# Improving a Three-Helix Minibinder Against a RidA-Family Protein, One Variant at a Time

The target was a RidA-family protein from an unclassified Bradyrhizobium, and the binder was a 77-residue helical minibinder. The complexes are computer models, and how well each variant binds was likewise estimated from predicted interfaces; nothing here has been measured.

Target sequence: MGPGVRPDDTLLWGWTARSPRPASTGYPAPLAGTNGNSAFALIHKGAVGVSDRLNISSGYPFEDVYGYARAVRVGEQIFVSGTTARGPDLDRDVYAQAQSVIGLIAEALQKAGAELRHVVRTVVYLTDMADTDAVALAHSEAFGTIRPASTLVKVAGLTPATARVEIEVTAIIHDRAS

Starting binder sequence: GLSKEERDALKEKLLDEFDEKIEELFKEFGVTDEERAKGMRSLLRAKISAGKIESVEDLREEAKRLYEKYRKQLEAQ

Computed backbone of the complex, before any changes:
């Protein structure tokens, strides 16, 4: 279950609201007055205009209810909202949930023109500190060579209640395409 | 081959089958600290899910490694 209004228990402030994913949330920053962007594709990581803002949607219904984007890119900086596992992955152990979360984050980064290697900051929220090493295994598998600044803390709860880990990231595109 | 959903289901079944063995190993090694046991259980289950533990013998070796690491950390305090 993952729709916005739950048939079972959605008392956690509607974090799982359902709606179709909006298709029109982002405004790439194309070069003004040009449609010849072949060189643009060759340097795609640095193609977004410095002053433009791009909102990325994942179609998660609560985005419209709460008023947030899956990710926001401003210039070379990308902020990915706190992300939990979805659907059947919420029934899996915390390592699997963390892998699922990182996959969703990677998708959001890709839509914003970035990759995991651009991540400079992670914040990891656990519901149980005993899960630290299991989540660290997943985090290390994804970020071990990237080595972002990181915070890992326990929180009183996450939405939905079956989420055992939530991760948010900040990425900065610092290696313009050569 | 197996779909992602089918592979995930097999991993969960394997985890269920090893849960009792994990607790037997904790008893054998004398793991009595509840917080440490909880952490070791969570990590051992993660390693089974990651495919790093595929047999009872793998499980025993890793559980012993984690127990010895814990013991050394406790002794260093």
């Amino acid at each position: 279950m993952g729709p916005g209004v739950r048939p079972d228990d959605t008392l956690l402030w509607g974090w799982t609201a359902r709606s179709p994913r909006p298709a029109s949330t982002g405004y790439p920053a194309p070069l003004a007055g040009t449609n010849g962007n072949s060189a643009f594709a060759l340097i795609h990581k640095g193609a977004v205009g410095v002053s433009d803002r791009l909102n990325i949607s994942s179609g998660y219904p609560f985005e419209d209810v709460y008023g947030y984007a899956r990710a926001v890119r401003v210039g070379e900086q990308i902020f990915v909202s706190g992300t939990t596992a979805r659907g059947p992955d919420l029934d899996r152990d915390v390592y699997a949930q963390a892998q699922s979360v990182i996959g969703l984050i990677a998708e959001a980064l890709q839509k914003a023109g970035a990759e995991l290697r651009h991540v400079v900051r992670t914040v990891v929220y656990l519901t149980d500190m005993a899960d630290t090493d299991a989540v660290a295994l997943a985090h290390s598998e994804a970020f071990g060579t990237i080595r972002p600044a990181s915070t890992l803390v326990k929180v009183a709860g996450l939405t939905p209640a079956t989420a055992r880990v939530e991760i948010e990231v900040t990425a900065i595109i610092h290696d313009r395409a050569s | 081959g197996l779909s992602k959903e089918e592979r995930d289901a097999l991993k969960e079944k394997l985890l269920d089958e090893f849960d009792e063995k994990i607790e037997e190993l904790f008893k054998e090694f004398g793991v009595t600290d509840e917080e440490r046991a909880k952490g070791m259980r969570s990590l051992l289950r993660a390693k089974i899910s990651a495919g790093k533990i595929e047999s009872v013998e793998d499980l025993r070796e890793e559980a012993k490694r984690l127990y010895e690491k814990y013991r050394k950390q406790l002794e260093a305090q």

In its modelled pose, the starting binder used helices 1 and 2. On helix 1, K4 formed a salt bridge with the target's D89, D8 lay against R92 but also near the like-charged D89, and E12 sat close to D93, another like charge. Helix 2 supplied most of the contact. Its K38 paired with D128 and lay against A130, while E35 brought a negative charge near D128. S42 hydrogen-bonded to D131, L43 rested on D133, and A46 fitted against Y95 and A134. S49 hydrogen-bonded to D93 and touched Y95, which A50 also met. The target surface was therefore largely acidic, with R92 as a basic exception and Y95 as an aromatic one.

Each variant below was built on the incumbent, the best design so far, and compared with it.

Variant 1. The replacement was S49->E, on helix 2. The binder's S49 was small and polar, hydrogen-bonding to the target's D93 and touching Y95. Predicted affinity was lower, so the starting design remained the incumbent. The model gave no dependable placement for E49. A likely reason is charge: glutamate would bring a second negative group towards D93, where serine had been neutral.

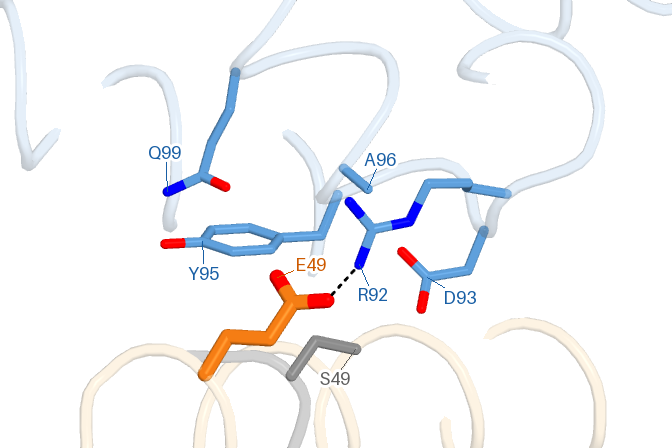
Binder S49->E near target residues R92, D93 and Y95, with the old side chain gray, the new one orange and the target blue. Throughout, dashed lines are the polar contacts of just the one model drawn; some don't hold up in repeat predictions, and the text doesn't count them.

Variant 2. Two replacements were made together: E12->D on helix 1 and D58->E on helix 3. The binder's E12 sat near the target's like-charged D93, whereas D58 had no lasting contact with the target. The model rated this variant more likely to bind, and it became the incumbent. Neither new residue held a steady contact. Shortening the acid at 12 may have eased the repulsion near D93, but the two effects were not separated.

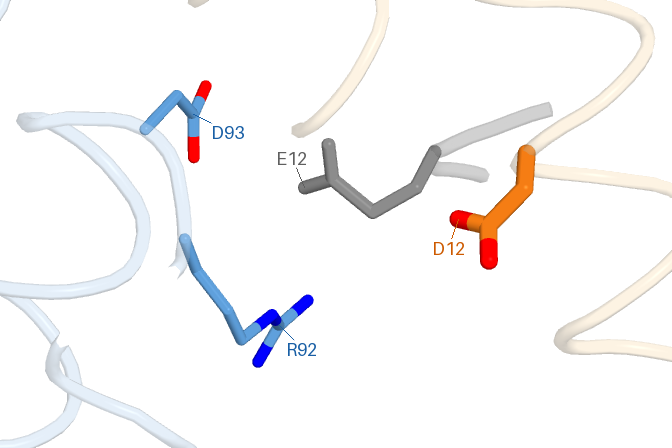
Binder E12->D, shown with target residues R92 and D93.

Variant 3. Position 49 was changed again, this time S49->V. In the incumbent, S49 still offered its hydrogen bond to the target's D93 and its contact with Y95. Predicted affinity was higher, and V49 was carried forward. The valine lay against both D93 and Y95, while the binder's R45, one turn earlier on helix 2, now formed a salt bridge with D93. The greasy side chain probably suited the aromatic Y95, with R45 answering the acid's charge in place of the serine.

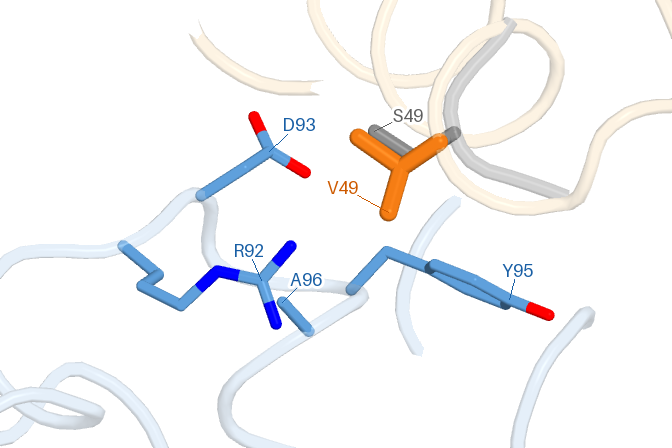
Binder S49->V beside target residues R92, D93, Y95 and A96.

Variant 4. Here the replacement was K38->L, on helix 2. The binder's K38 paired its positive charge with the target's D128 and rested against A130. By the model, the variant was far less likely to bind, and the incumbent stood. No trustworthy pose emerged for L38. Leucine could still have offered a greasy surface to A130, but it has no charge with which to answer D128, and that is the probable cost.

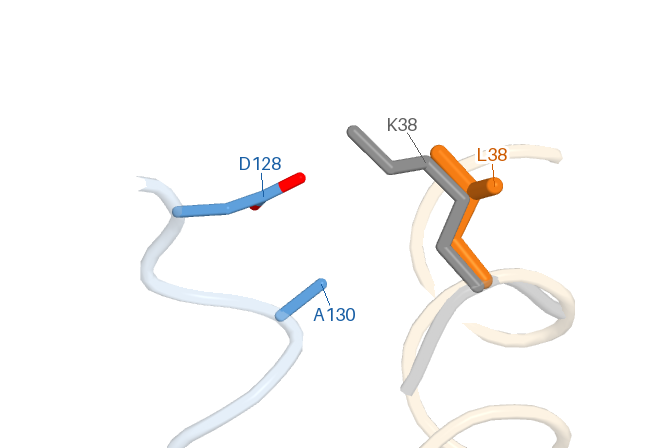
Binder K38->L near target residues D128 and A130, with the variant laid onto the earlier design's pose.

Variant 5. On helix 1, D12->E put back the longer acid. With V49 in place, the incumbent's D12 had been modelled in a salt bridge with the target's R92. Predicted affinity fell a long way, and D12 was kept. E12 made only marginal contact with R92, D8 lost its own salt bridge and packing there, and K4 ended up near R92, like charge to like. Since both acids carry the same charge, the difference presumably lies in side-chain length.

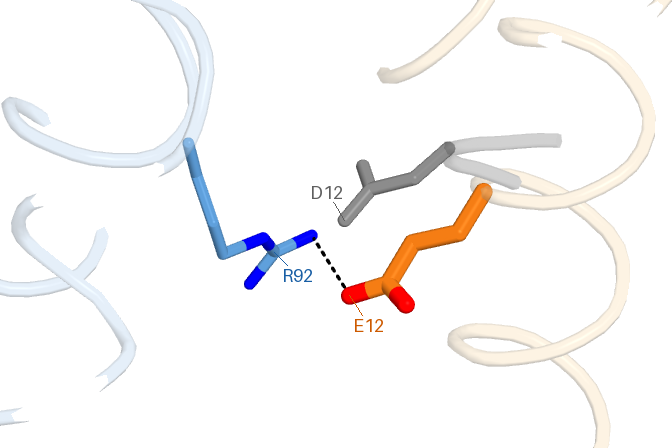
Binder D12->E and the target's R92.

Variant 6. Three neighbours on helix 2 changed at once: A46->I, V49->K and A50->S. The binder's A46 fitted against the target's Y95 and A134, V49 against D93 and Y95, and A50 against Y95. The result was a much lower predicted affinity, leaving the incumbent unchanged. None of the three could be placed reliably. Extra bulk at 46 and lost greasy surface at 49 are both plausible causes, but the trial cannot divide the blame.

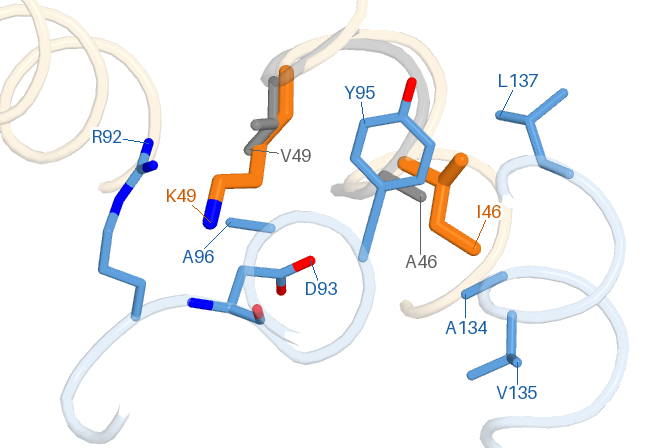
Binder A46->I and V49->K around target residues R92, D93, Y95, A134 and L137, with the variant laid onto the earlier design's pose.

Variant 7. The adjacent replacements S42->F and L43->M fell in the middle of helix 2. The binder's S42 hydrogen-bonded to the target's D131, and L43 rested on D133. The model judged this pair far less likely to bind, so both original residues stayed. It offered no clear arrangement for F42 or M43. Phenylalanine is much larger than serine and cannot replace its side-chain hydrogen bond, which may have mattered; the share due to M43 is unknown.

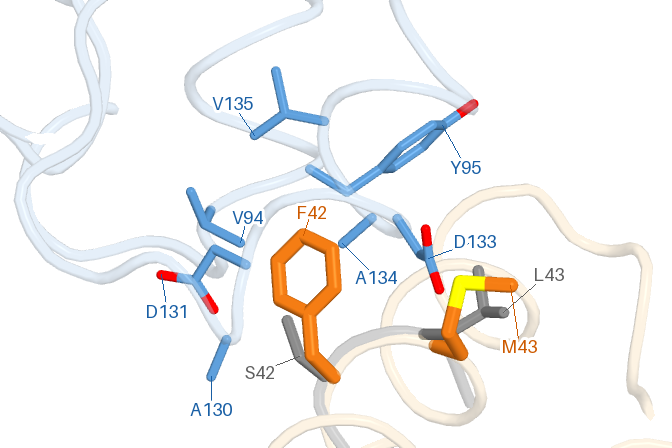
Binder S42->F and L43->M near target residues Y95, A130, D131, D133 and A134, with the variant laid onto the earlier design's pose.

Variant 8. This one combined K38->Y with A50->T, towards opposite ends of helix 2. The binder's K38 held the salt bridge to the target's D128 and touched A130, while A50 sat against Y95. Predicted affinity was far lower, and the incumbent survived. Neither new side chain had a position worth interpreting. Tyrosine lacks lysine's positive charge, a likely handicap beside D128, although the added bulk of T50 could have contributed as well.

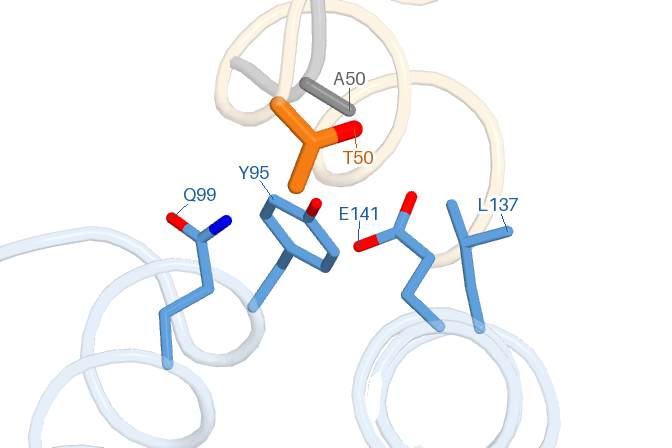
Binder A50->T near target residues Y95, Q99, L137 and E141, with the variant laid onto the earlier design's pose.

Variant 9. Three helix 2 replacements came together: K38->R, G39->A and V49->L. The binder's K38 paired with the target's D128 and touched A130, G39 only grazed A130, and V49 lay against D93 and Y95. The model considered the variant more likely to bind, and all three changes entered the incumbent. R38 kept both of K38's contacts, A39 now rested properly on A130, and L49 covered the same two residues as valine. Added nonpolar surface at 39 and 49 may have helped, though the trial did not isolate either.

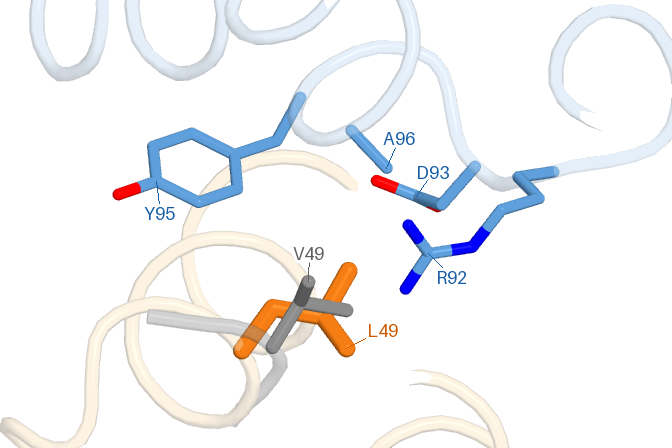
Binder V49->L beside target residues R92, D93, Y95 and A96.

Variant 10. D12->E, A39->G and L49->S returned three positions to their starting residues. In the incumbent, the binder's D12 paired with the target's R92, A39 rested on A130, and L49 touched D93 and Y95. Predicted affinity was lower, and the incumbent held. E12 had no lasting contact, G39 scarcely met A130, and S49 kept Y95 but not D93. R38 also lost its packing on A130, and A50 its contact with Y95. Less nonpolar surface is a reasonable partial explanation, with the three effects still entangled.

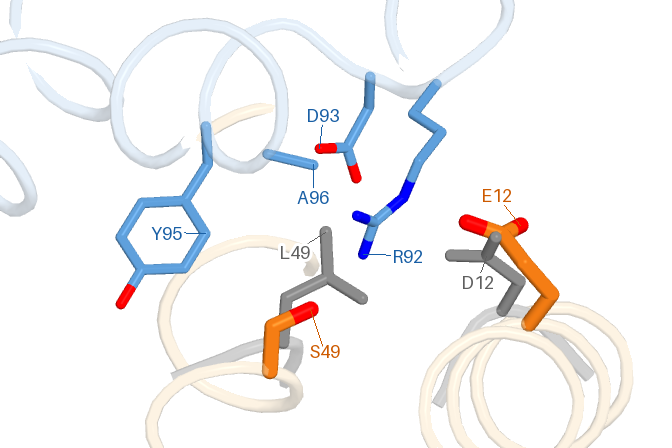
Binder L49->S and D12->E near target residues R92, D93, Y95 and A96.

Variant 11. A single replacement, R45->A, tested the helix 2 arginine that formed a salt bridge with the target's D93. Without it, the design was predicted far less likely to bind, and R45 remained. A45 hardly reached D93, and the binder's D8 was no longer near D89. Alanine is short and uncharged, so the simplest inference is that D93 was left without its positive partner.

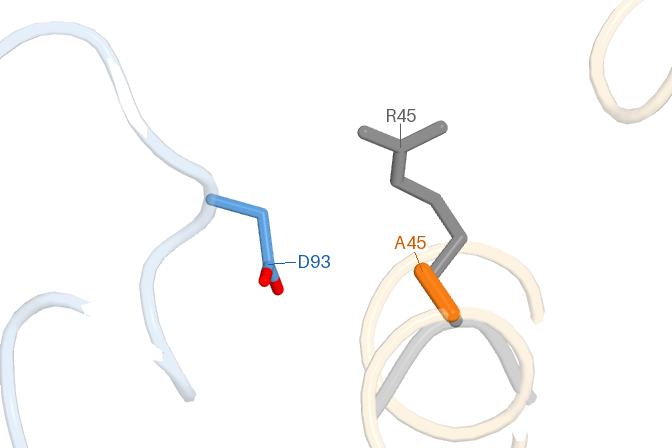
Binder R45->A and the target's D93.

Variant 12. A46->I was paired with K47->E on helix 2. The binder's A46 fitted against the target's Y95 and A134, and its neighbour K47 made slight contact with L137. Predicted affinity dropped sharply, so the incumbent was retained. The model settled on no clear pose for either residue. Isoleucine may have been too bulky for alanine's place, while E47 reversed a charge on a binder facing an acidic surface; either could be responsible.

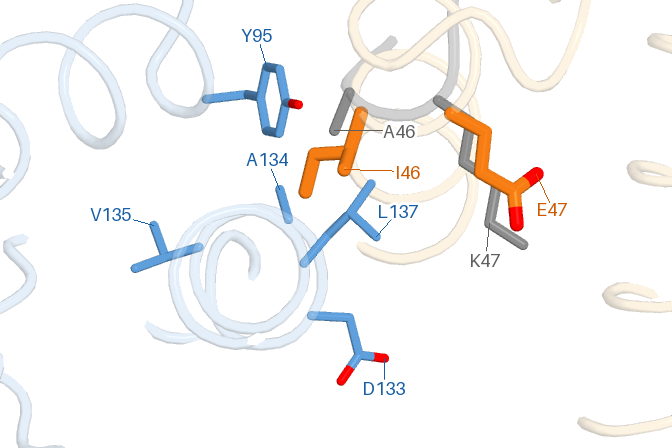
Binder A46->I and K47->E near target residues Y95, D133, A134 and L137, with the variant laid onto the earlier design's pose.

Variant 13. The replacements were R38->Y and L43->M, both on helix 2. The binder's R38 formed the salt bridge with the target's D128 and lay on A130; L43 rested on D133. This variant was much less likely to bind, by the model, and was not carried forward. Its contacts could not be read with confidence. Losing the positive charge opposite D128 is the likelier problem, but M43 cannot be cleared.

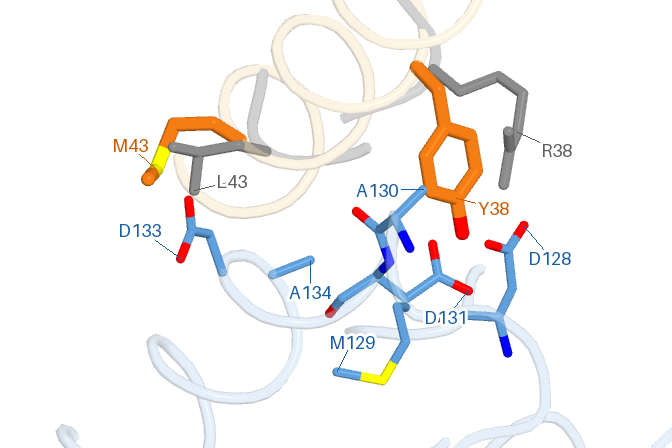
Binder R38->Y and L43->M around target residues D128, A130, D131 and D133, with the variant laid onto the earlier design's pose.

Variant 14. Three replacements were combined: S42->A, L43->V and L49->E. The binder's S42 hydrogen-bonded to the target's D131, L43 rested on D133, and L49 covered D93 and Y95. Predicted affinity was far lower, and the incumbent did not change. No side chain was placed with certainty. A42 cannot make serine's side-chain hydrogen bond, and E49 would set a negative charge near D93; the contribution of V43 is unclear.

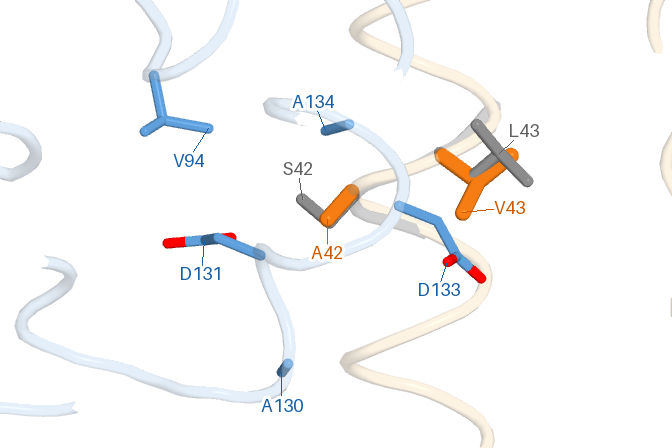
Binder S42->A and L43->V near target residues A130, D131, D133 and A134, with the variant laid onto the earlier design's pose.

Variant 15. R38->K exchanged one basic residue for another. The binder's R38 paired with the target's D128 and rested on A130. Predicted affinity was essentially unchanged, so the incumbent kept its arginine. K38 made the same two contacts, although the binder's E35 now came near the like-charged D128. A positive charge seems to be what this position needs, and either residue supplies it.

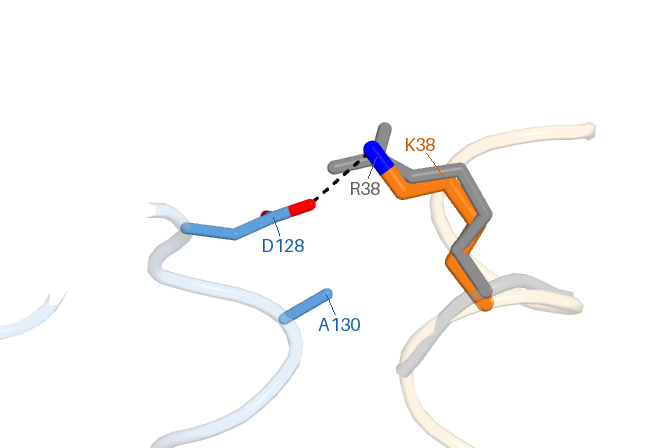
Binder R38->K with target residues D128 and A130, the old binder laid onto the new pose.

Variant 16. That same R38->K was joined by A46->L and L49->E. The binder's R38 served the target's D128 and A130, A46 sat against Y95 and A134, and L49 met D93 and Y95. The model put this variant far below the incumbent, which stayed. No reliable contacts could be assigned. As K38 alone had been neutral, suspicion falls on the larger L46, the acidic E49, or both.

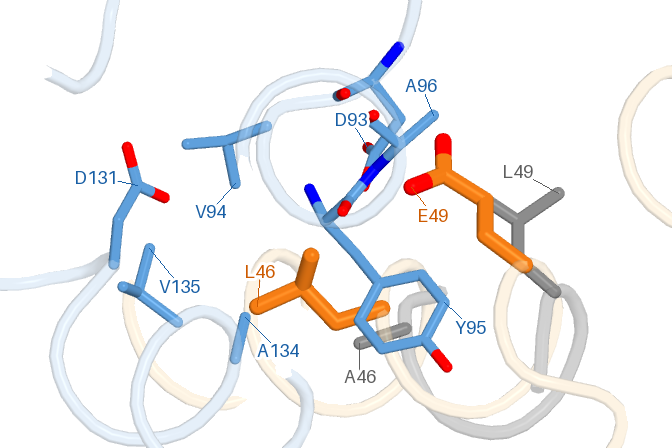
Binder A46->L and L49->E near target residues D93, Y95, D131 and A134, with the variant laid onto the earlier design's pose.

Variant 17. R38->D on helix 2 was combined with K52->V in the loop that follows. The binder's R38 paired with the target's D128 and touched A130, while K52 lay against L137. Predicted affinity was far lower, and neither change was kept. The new residues had no well-defined positions. D38 would face D128 with a matching negative charge, a probable source of repulsion; the effect of V52 remains unknown.

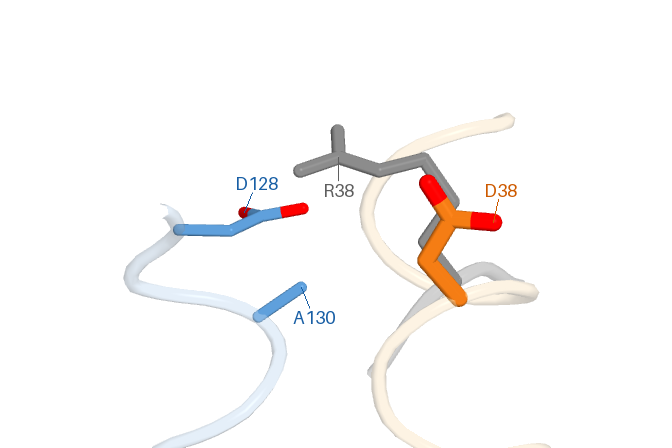
Binder R38->D near target residues D128 and A130, with the variant laid onto the earlier design's pose.

Variant 18. The replacements were S42->N and A50->I, on helix 2. The binder's S42 hydrogen-bonded to the target's D131, and A50 sat against Y95. By the model, the pair was far less likely to bind, and the incumbent was left in place. Neither residue had a dependable pose. Both new side chains are larger than the old ones, so crowding is a fair guess, but the contacts cannot confirm it.

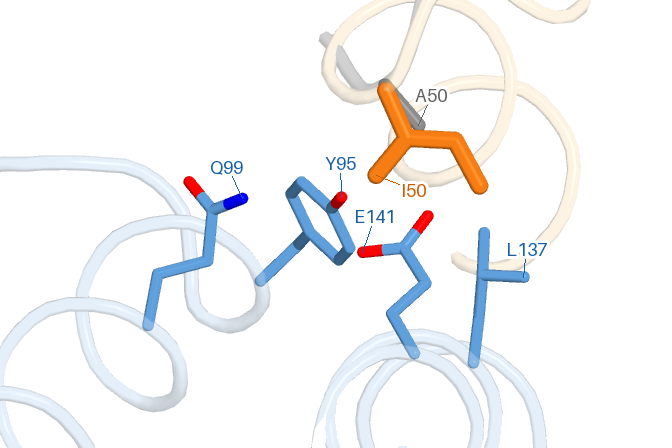
Binder A50->I near target residues Y95, Q99, L137 and E141, with the variant laid onto the earlier design's pose.

The best design overall was therefore the product of variant 9, carrying D12, R38, A39, L49 and E58. Its predicted affinity was far higher than that of the starting binder.

Final binder sequence: GLSKEERDALKDKLLDEFDEKIEELFKEFGVTDEERARAMRSLLRAKILAGKIESVEELREEAKRLYEKYRKQLEAQ

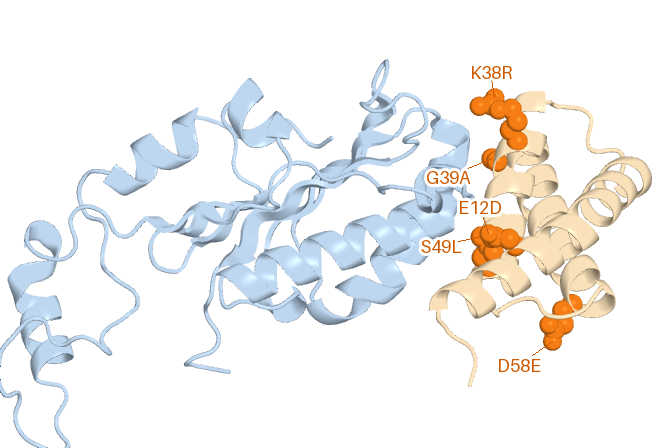
The whole final complex, with the target pale blue, the binder pale orange and the side chains that differ from the start as orange spheres.

What does this target want from a binder? The predictions favored a helix 2 that answers acidic residues with positive charge and covers Y95 with modest nonpolar side chains. Position 38 needed a basic residue beside the target's D128: lysine and arginine performed alike, leucine alone did badly, and tyrosine and aspartate failed in combinations. R45, opposite D93, was costly to remove. Position 49 favored valine or leucine against Y95 and D93; glutamate was worse there even by itself.

On helix 1, aspartate at 12 was favored over glutamate for pairing with R92, the basic spot in this acidic surface. Alanine at 39 arrived in a successful group, so its own value is unproven.

The remaining advice is more tentative, because the evidence came only from combined replacements. The predictions favored keeping S42 near D131, L43 on D133, and small alanines at 46 and 50 around Y95. Every variant that altered any of these fared much worse, but none was tested alone. K52, against L137, carries the same caution. The main things to avoid are added negative charge facing D93 or D128, loss of the basic partners at 38 and 45, and untested bulk where alanine already fits.